# Fitting a nanobody to a cricket chemosensory protein

How can a binder cover greasy side chains while satisfying the charged and polar groups beside them? This site on a chemosensory protein from Gryllus longicercus poses that problem, with valine, isoleucine and tyrosine set among lysine, arginine and a polar loop.

Target: MKTLVFLCLAVATVMAVEKYPDQWDNYPIDDVLKNDRILVVYIKCSLQDTPCSNKEAERLRQYLPEAIRTGCERCTDKQKELARYVIRFLREHKPQEWASIVSKYDPTGELRAKYEHFLKA

Starting nanobody: QVQLVESGGGSVQPGESLRLSCQASGRSIDDFEVAWYRQAPGKQRELVARIDFDGSTEYGDSAWGRFTISRDNTRNTVYLQMTSLNVEDTAVYYCNGKVLSDSYPFTFEDYWGRGTQVTVSS

Computed backbone of the complex, before any changes:
């Protein structure tokens, strides 16, 4: 038992470089961000606890808890740049919706320093 | 498949109230932007009320102050509560639903009900 746990931890640290699929690296994010009707669907989906009917928005909802918890550890460099762009956009143009997302995914506020640091990289 | 079915139409006298229902099947009503439109004989179809994806509402000029749109996810239904009805409200009322497509990126799919008749006469 203890030997297996240590092997799992060692494997987990090696597998920390396994990234999310790179097909998301060049996602046309402006087609979402700059179309308010589509953006609202994505935001609503990100805020709900049940599956969304839209496949693309539901996929984002499924990745969000891990990505936020790990500080985007499994994100490629391009995906991190996309995430920074999205966060900056939401804070500037959708501040109430951004606050709702923060409240859902960081209800204690303990991740604030981490994502502020993430944004400066 | 996805269907929207209107009900609750009928004949009433001026000043009375009526509640229309738009029930969805095949998908959750919560996934839709839903609008009520109406069309009187010889007139163009006009917006009556809309409830957006986030629950915010919009009203056409003829409905403002008299009609209320609401969503009930437990019954998979959007309602149009109409009060202070007058003869000019006589029309076929249509439910329209828009949902973001799974098949075509960044494209909404558009669904219409068959309509329900509202007649206001003295």
């Amino acid at each position: 038992m203890k030997t297996l746990v240590f092997l799992c931890l060692a494997v987990a640290t090696v597998m920390a470089v396994e990234k999310y699929p790179d097909q998301w690296d060049n996602y046309p994010i402006d087609d979402v961000l700059k179309n308010d009707r589509i953006l609202v669907v994505y935001i609503k989906c990100s805020l709900q606890d049940t599956p969304c009917s839209n496949k693309e928005a539901e996929r984002l909802r499924q990745y969000l808890p891990e990505a936020i918890r790990t500080g985007c550890e499994r994100c490629t460099d391009k995906q991190k740049e996309l995430a920074r762009y999205v966060i900056r956009f939401l804070r500037e143009h959708k501040p109430q919706e951004w606050a709702s997302i923060v409240s859902k995914y960081d209800p204690t506020g303990e991740l604030r320093a981490k994502y502020e640091h993430f944004l400066k990289a | 498949q996805v269907q929207l079915v209107e009900s609750g139409g009928g004949s009433v006298q001026p000043g009375e109230s009526l509640r229309l229902s738009c029930q969805a099947s095949g998908r959750s009503i919560d996934d839709f932007e839903v609008a009520w439109y109406r069309q009187a004989p010889g007139k163009q179809r006009e917006l009556v009320a809309r409830i957006d994806f986030d629950g915010s509402t919009e009203y056409g000029d003829s409905a403002w102050g008299r009609f209320t749109i609401s969503r009930d996810n437990t019954r998979n239904t959007v309602y149009l509560q109409m009060t202070s009805l007058n003869v000019e409200d006589t029309a076929v009322y249509y439910c329209n639903g828009k949902v973001l497509s799974d098949s075509y990126p960044f494209t909404f799919e558009d669904y219409w009900g068959r309509g329900t008749q509202v007649t206001v006469s003295s």

Numbering is sequential along each chain, without antibody conventions. All structures and binding outcomes here are predictions, with no experimental affinities behind them. Each round mutates the template, the best design so far; mutated positions belong to the binder.

## Round 1: Asp102 to Gly, Phe106 to Trp

Q: What happens when CDR3 loses one side chain and enlarges another?

A: The modelled interface deteriorates sharply. Asp102 lay against target Lys55 and hydrogen-bonded to its backbone, while Phe106 covered target Tyr27, Pro28, Asp31, Val32 and Ile38. The variant cannot be placed reliably, and either mutation could be responsible.

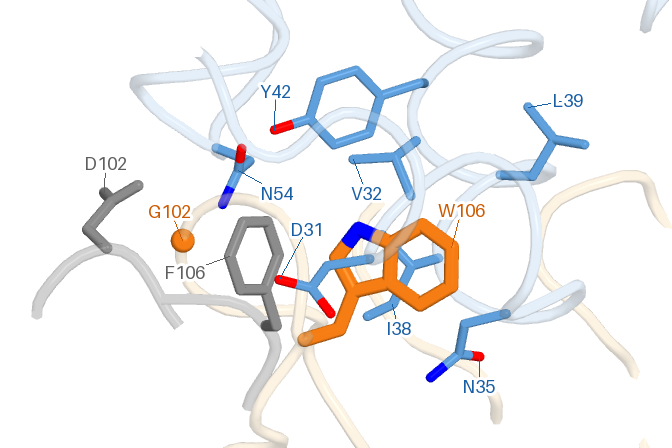
Phe106 to Trp and Asp102 to Gly overlaid on the earlier pose, with old side chains gray, new ones orange and target residues, including Val32, Ile38 and Asn54, blue. In every panel, a dashed line is a polar contact in that particular model; the text counts only contacts that most of the models share.

## Round 2: Leu100 to Ile

Q: How does an isomer fare at this CDR3 position?

A: It is expected to be a much weaker binder, with no dependable pose. Leu100 nestled among target Ile38, Val41, Tyr42 and Asn54. Isoleucine is equally greasy but branches nearer the backbone, so shape probably matters here.

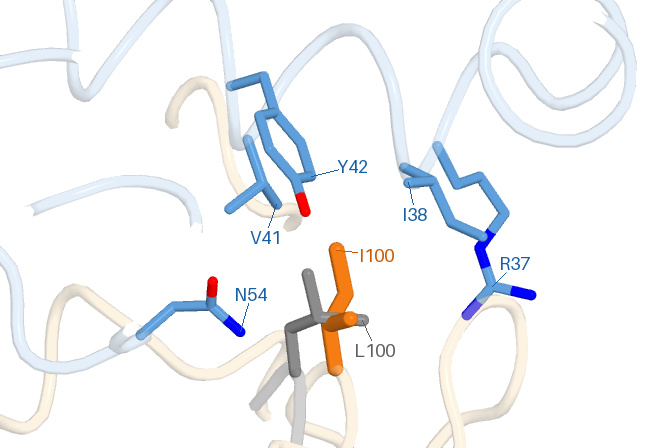
Leu100 to Ile, with target Ile38, Val41, Tyr42 and Asn54.

## Round 3: Phe53 to Leu, Phe108 to Ile

Q: What if rings in CDR2 and CDR3 become aliphatic?

A: The modelled interface deteriorates badly. Phe53 rested on target Val41, with a backbone hydrogen bond to Lys44, and Phe108 touched target Arg37 and Ile38. Smaller side chains may cover these less well, but the uncertain pose leaves the cause open.

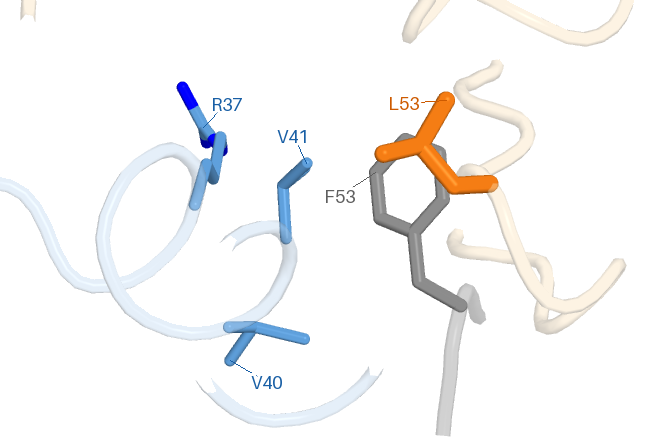
Phe53 to Leu, with target Arg37, Val40 and Val41.

## Round 4: Phe106 to Leu

Q: What does leucine do at this CDR3 position?

A: A weaker binder is expected, and its placement is unclear. Leucine stays hydrophobic but presumably cannot match the flat ring's coverage of the target patch around Tyr27, Pro28 and Val32.

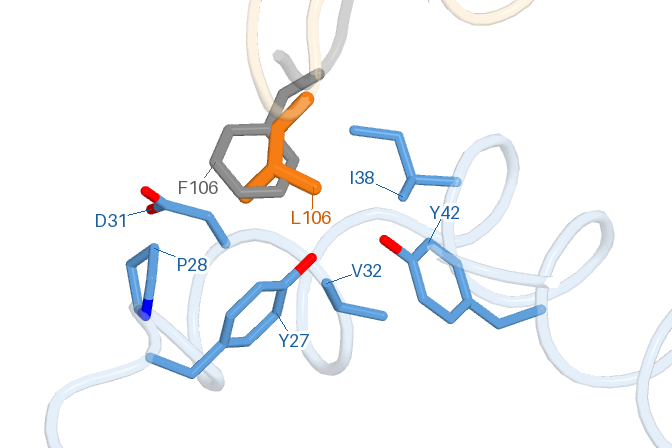
Phe106 to Leu, with target Tyr27, Pro28, Val32 and Ile38.

## Round 5: Lys98 to Thr

Q: What follows from removing a positive charge at the base of CDR3?

A: The modelled interface improves, and Thr98 enters the template. Both residues only graze target Arg37, so contacts do not explain the gain. Reduced repulsion between positive charges is one possibility.

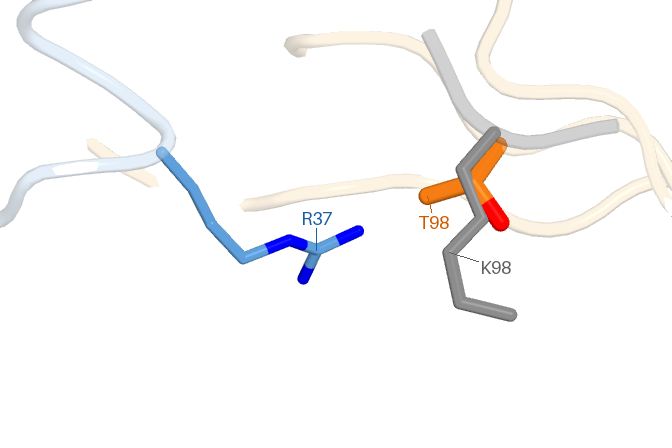
Lys98 to Thr, with target Arg37.

## Round 6: Asp102 to His, Phe108 to Tyr

Q: How do two polar rings fare in CDR3?

A: This variant is expected to bind far more weakly, and no trustworthy pose emerges. Histidine may disturb the hydrogen bond to target Lys55, or tyrosine's hydroxyl may sit poorly near target Ile38. The effects cannot be separated.

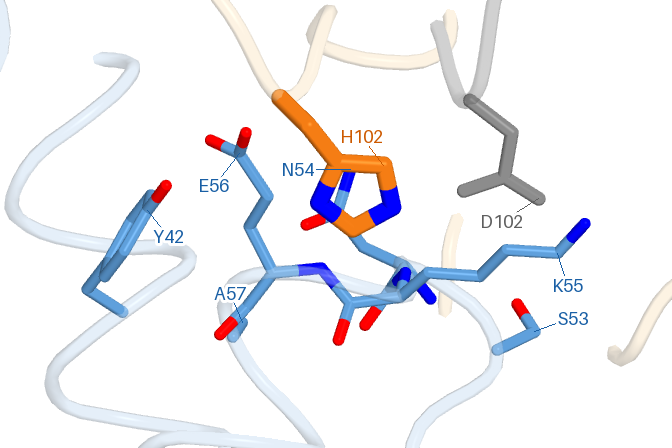
Asp102 to His overlaid on the earlier pose, with target Ser53, Asn54 and Lys55.

## Round 7: Phe106 to Gly

Q: What if this CDR3 side chain is removed altogether?

A: The modelled interface deteriorates severely, leaving the pose unresolved. Glycine offers nothing to cover target Tyr27, Pro28 and Val32, and may loosen the loop. The loss exceeds leucine's, suggesting that hydrophobic surface counts here.

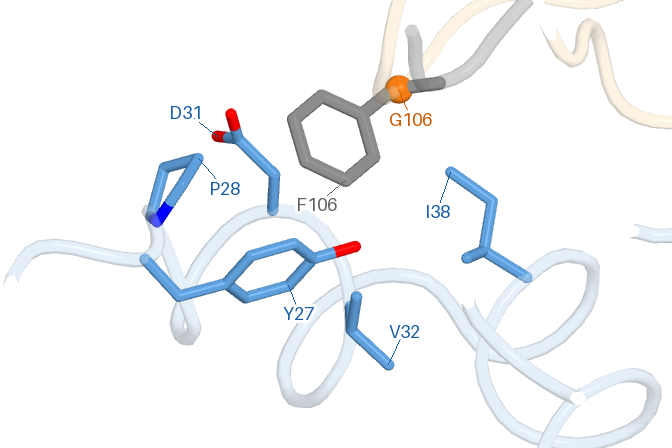
Phe106 to Gly, with target Tyr27, Pro28, Val32 and Ile38.

## Round 8: Asp31 to Glu, Phe108 to Asp

Q: What comes of lengthening a CDR1 acid and adding another in CDR3?

A: A much weaker binder is expected, with no settled pose. Binder Asp31 hydrogen-bonded to target Ser53, and glutamate may overreach. Asp108 might attract target Arg37 but would be a poor partner for Ile38. Neither mutation is tested alone.

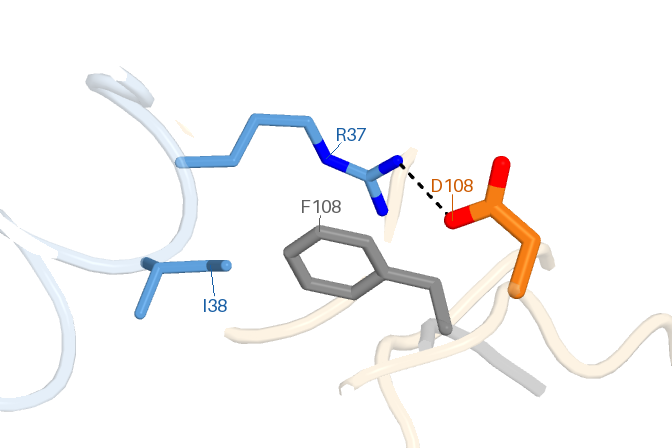
Phe108 to Asp, with target Arg37 and Ile38.

## Round 9: Ser101 to Phe, Phe108 to Leu

Q: What if CDR3 gains a ring at one position and loses one at another?

A: The modelled interface deteriorates greatly, and the binder's position becomes uncertain. Ser101 made a backbone hydrogen bond to target Asn54, which a bulky ring could displace. Leu108 also alters the surface facing target Arg37 and Ile38, so this round cannot assign the loss.

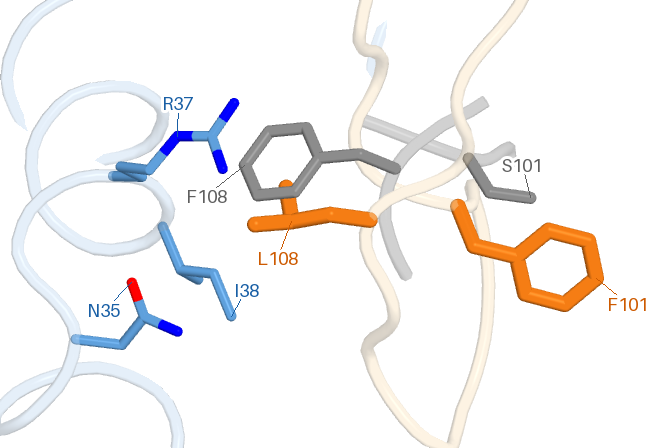
Phe108 to Leu and Ser101 to Phe, with target Asn35, Arg37 and Ile38.

## Round 10: Asp102 to Asn, Tyr104 to Arg

Q: How do an amide and an arginine fare in CDR3?

A: The variant is expected to be a stronger binder and becomes the template. Asn102 keeps aspartate's contacts with target Lys55, adds hydrogen bonds to Asn54 and the Ser53 backbone, and lies against Asn54. An amide both donates and accepts hydrogen bonds, which plausibly suits this loop.

Position 104 has no lasting contact before or after, though a contribution cannot be excluded. Binder Phe106 loses touch with target Ile38.

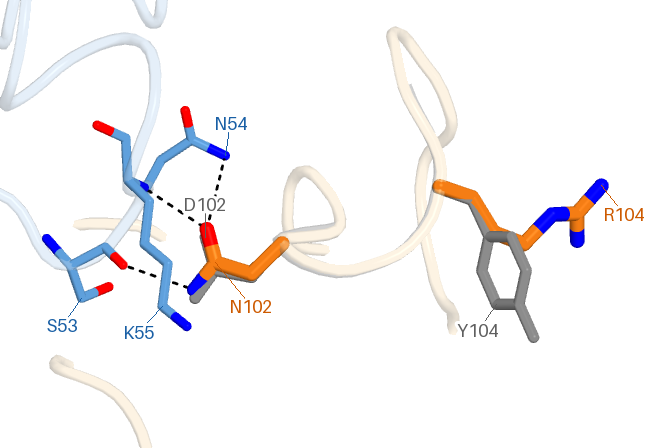
Asp102 to Asn and Tyr104 to Arg, with target Ser53, Asn54 and Lys55.

## Round 11: Asn102 to His

Q: What happens when imidazole replaces that amide?

A: The modelled interface deteriorates. His102 bonds to the backbones of target Ser53 and Lys55 but gives up the Asn54 bond and the close packing. Binder Asp31 and Leu100 also lose bonds to this loop, suggesting that the ring fits awkwardly.

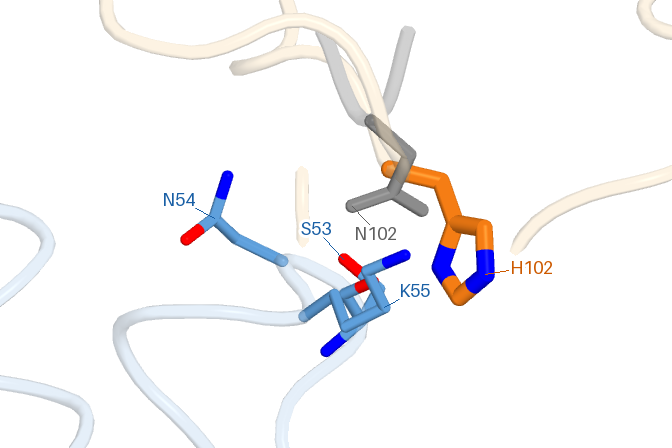
Asn102 to His, with target Ser53, Asn54 and Lys55.

## Round 12: Arg27 to Gln, Phe108 to Leu

Q: What results from neutralizing a CDR1 charge and trimming a CDR3 ring?

A: The modelled interface improves, and both mutations are carried forward. Leu108 still meets target Arg37 and Ile38, and binder Asp54 gains contact with target Val40. Gln27 gives up arginine's hold on target Ser53, and binder Asp31 loses some contact there too, so the gain has no clear explanation. Leucine's acceptance here casts suspicion on Phe101 in round 9.

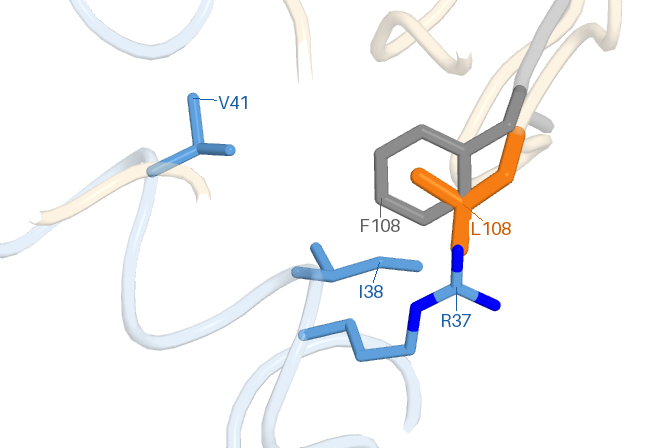
Phe108 to Leu, with target Arg37, Ile38 and Val41.

## Round 13: Gln27 to Arg, Asn102 to Asp

Q: What if these CDR1 and CDR3 positions revert?

A: Far weaker binding is expected. Arg27 merely brushes target Ser53, and Asp102 scarcely reaches Ser53 and Asn54, losing the amide's network. Binder Leu100 also loses its backbone bond to target Asn54.

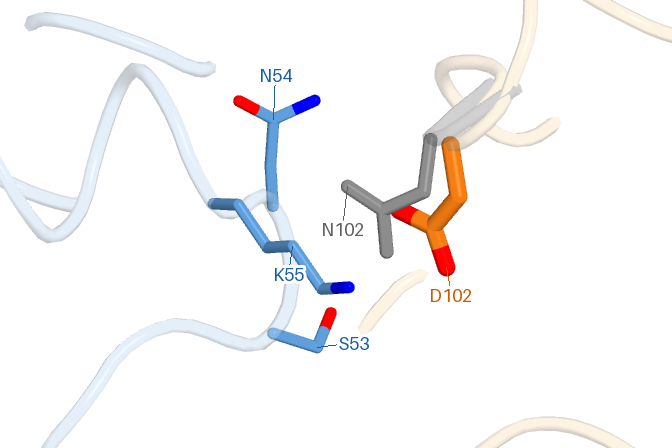
Asn102 to Asp, with target Ser53, Asn54 and Lys55.

## Round 14: Ser101 to Lys

Q: How does a long, positive side chain fare here in CDR3?

A: The modelled interface deteriorates steeply. Positions 100 and 101 both lose backbone bonds to target Asn54. Binder Arg104 gains a salt bridge to target Glu56 and packing against Tyr27 and Pro28, without compensating. Together with round 9, this suggests that position 101 needs a small residue.

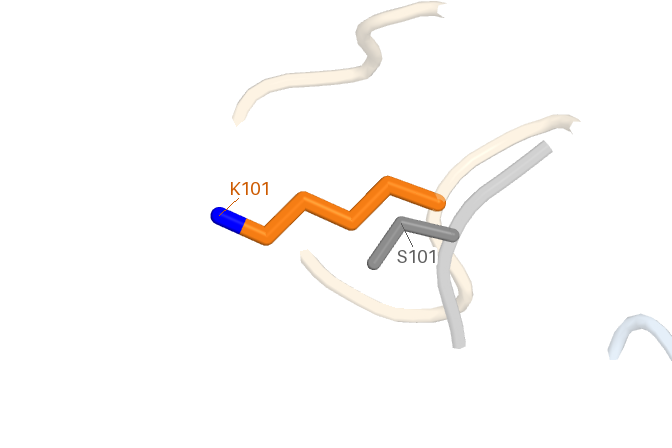
Ser101 to Lys, with no target residue near enough to draw.

## Round 15: Asn102 to Asp

Q: What does this CDR3 reversion do alone?

A: It is expected to be a weaker binder. Asp102 bonds to target Asn54 and Lys55 but loses the Ser53 backbone, probably because a carboxylate cannot donate a hydrogen bond. Binder Leu100's bond to target Asn54 also goes. The larger drop in round 13 suggests that Arg27 added a penalty there.

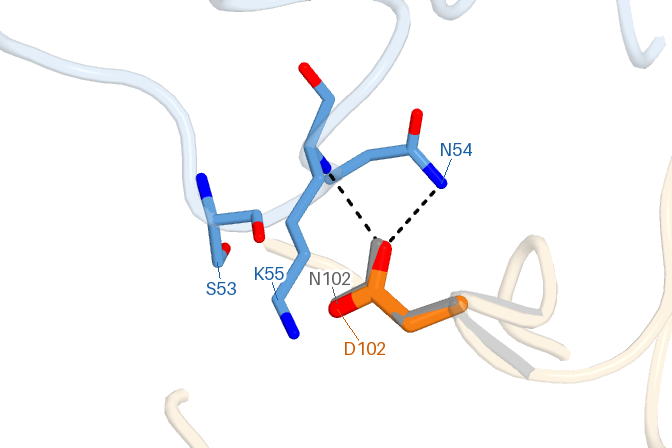
Asn102 to Asp, with target Ser53, Asn54 and Lys55.

## Round 16: Asn102 to Asp, Thr107 to Val

Q: What if the reversion comes with the removal of a CDR3 hydroxyl?

A: The modelled interface deteriorates heavily. Asp102 holds only target Lys55, and Val107 loses threonine's faint contact with target Ile38. The drop exceeds that of Asp102 alone, so the hydroxyl may help shape CDR3.

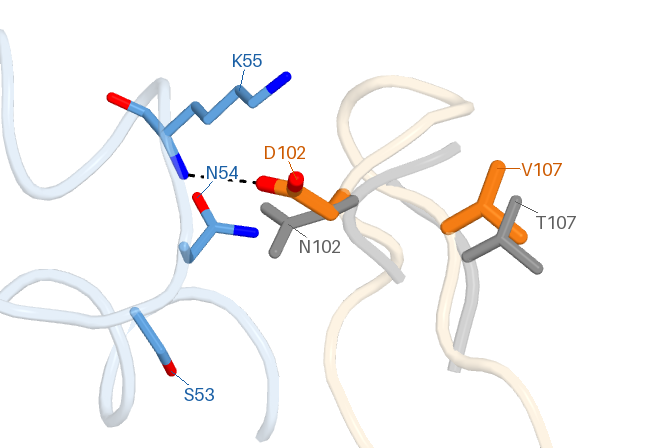
Asn102 to Asp and Thr107 to Val, with target Ser53, Asn54 and Lys55.

## Round 17: Asn102 to Asp, Glu109 to Val

Q: What if the reversion comes with the removal of a CDR3 acid?

A: Weaker binding is expected, and the template stands. Asp102 engages target Asn54 and Lys55 but again misses the Ser53 backbone. Neither Glu109 nor Val109 keeps any contact, and the outcome resembles that of Asp102 alone.

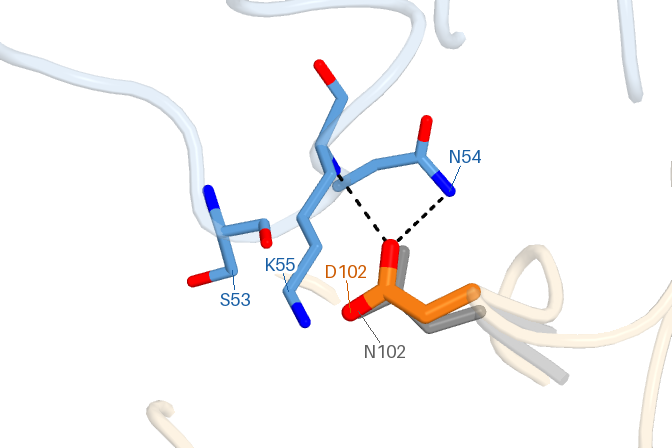
Asn102 to Asp, with target Ser53, Asn54 and Lys55.

## What this target wants

The best design comes from round 12 and carries Gln27, Thr98, Asn102, Arg104 and Leu108. Its interface is modelled with confidence, and it is expected to be a much stronger binder than the start.

Final nanobody: QVQLVESGGGSVQPGESLRLSCQASGQSIDDFEVAWYRQAPGKQRELVARIDFDGSTEYGDSAWGRFTISRDNTRNTVYLQMTSLNVEDTAVYYCNGTVLSNSRPFTLEDYWGRGTQVTVSS

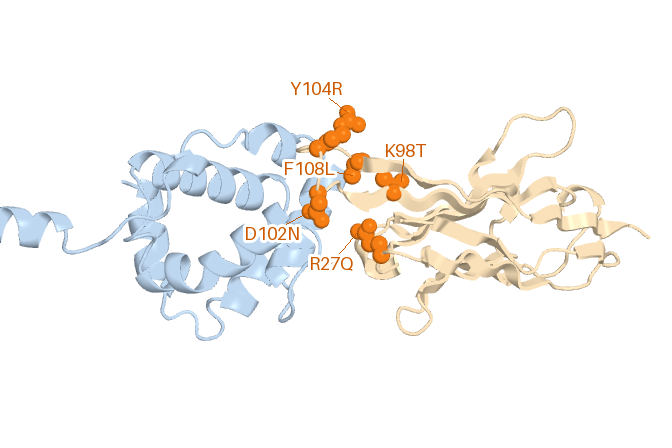
The final complex, with the target pale blue, the binder pale orange and side chains that differ from the start as orange spheres.

The predictions favor well-shaped hydrophobes in CDR3: Leu100 among target Ile38, Val41 and Tyr42, and Phe106 over target Tyr27, Pro28 and Val32. Leucine suffices at 108, against target Arg37 and Ile38. For the target's Ser53 to Lys55 loop, they favor a small Ser101 beside an amide at 102.

The model also retains Phe53 on target Val41 and salt bridges from binder Asp30 and Glu33 to target Lys44 and Arg37, respectively, though none is tested alone.

The predictions favor neutral residues at 27 and 98 and threonine at 107. They argue against isoleucine at 100, bulk at 101, aspartate or histidine at 102, and shrinking the ring at 106.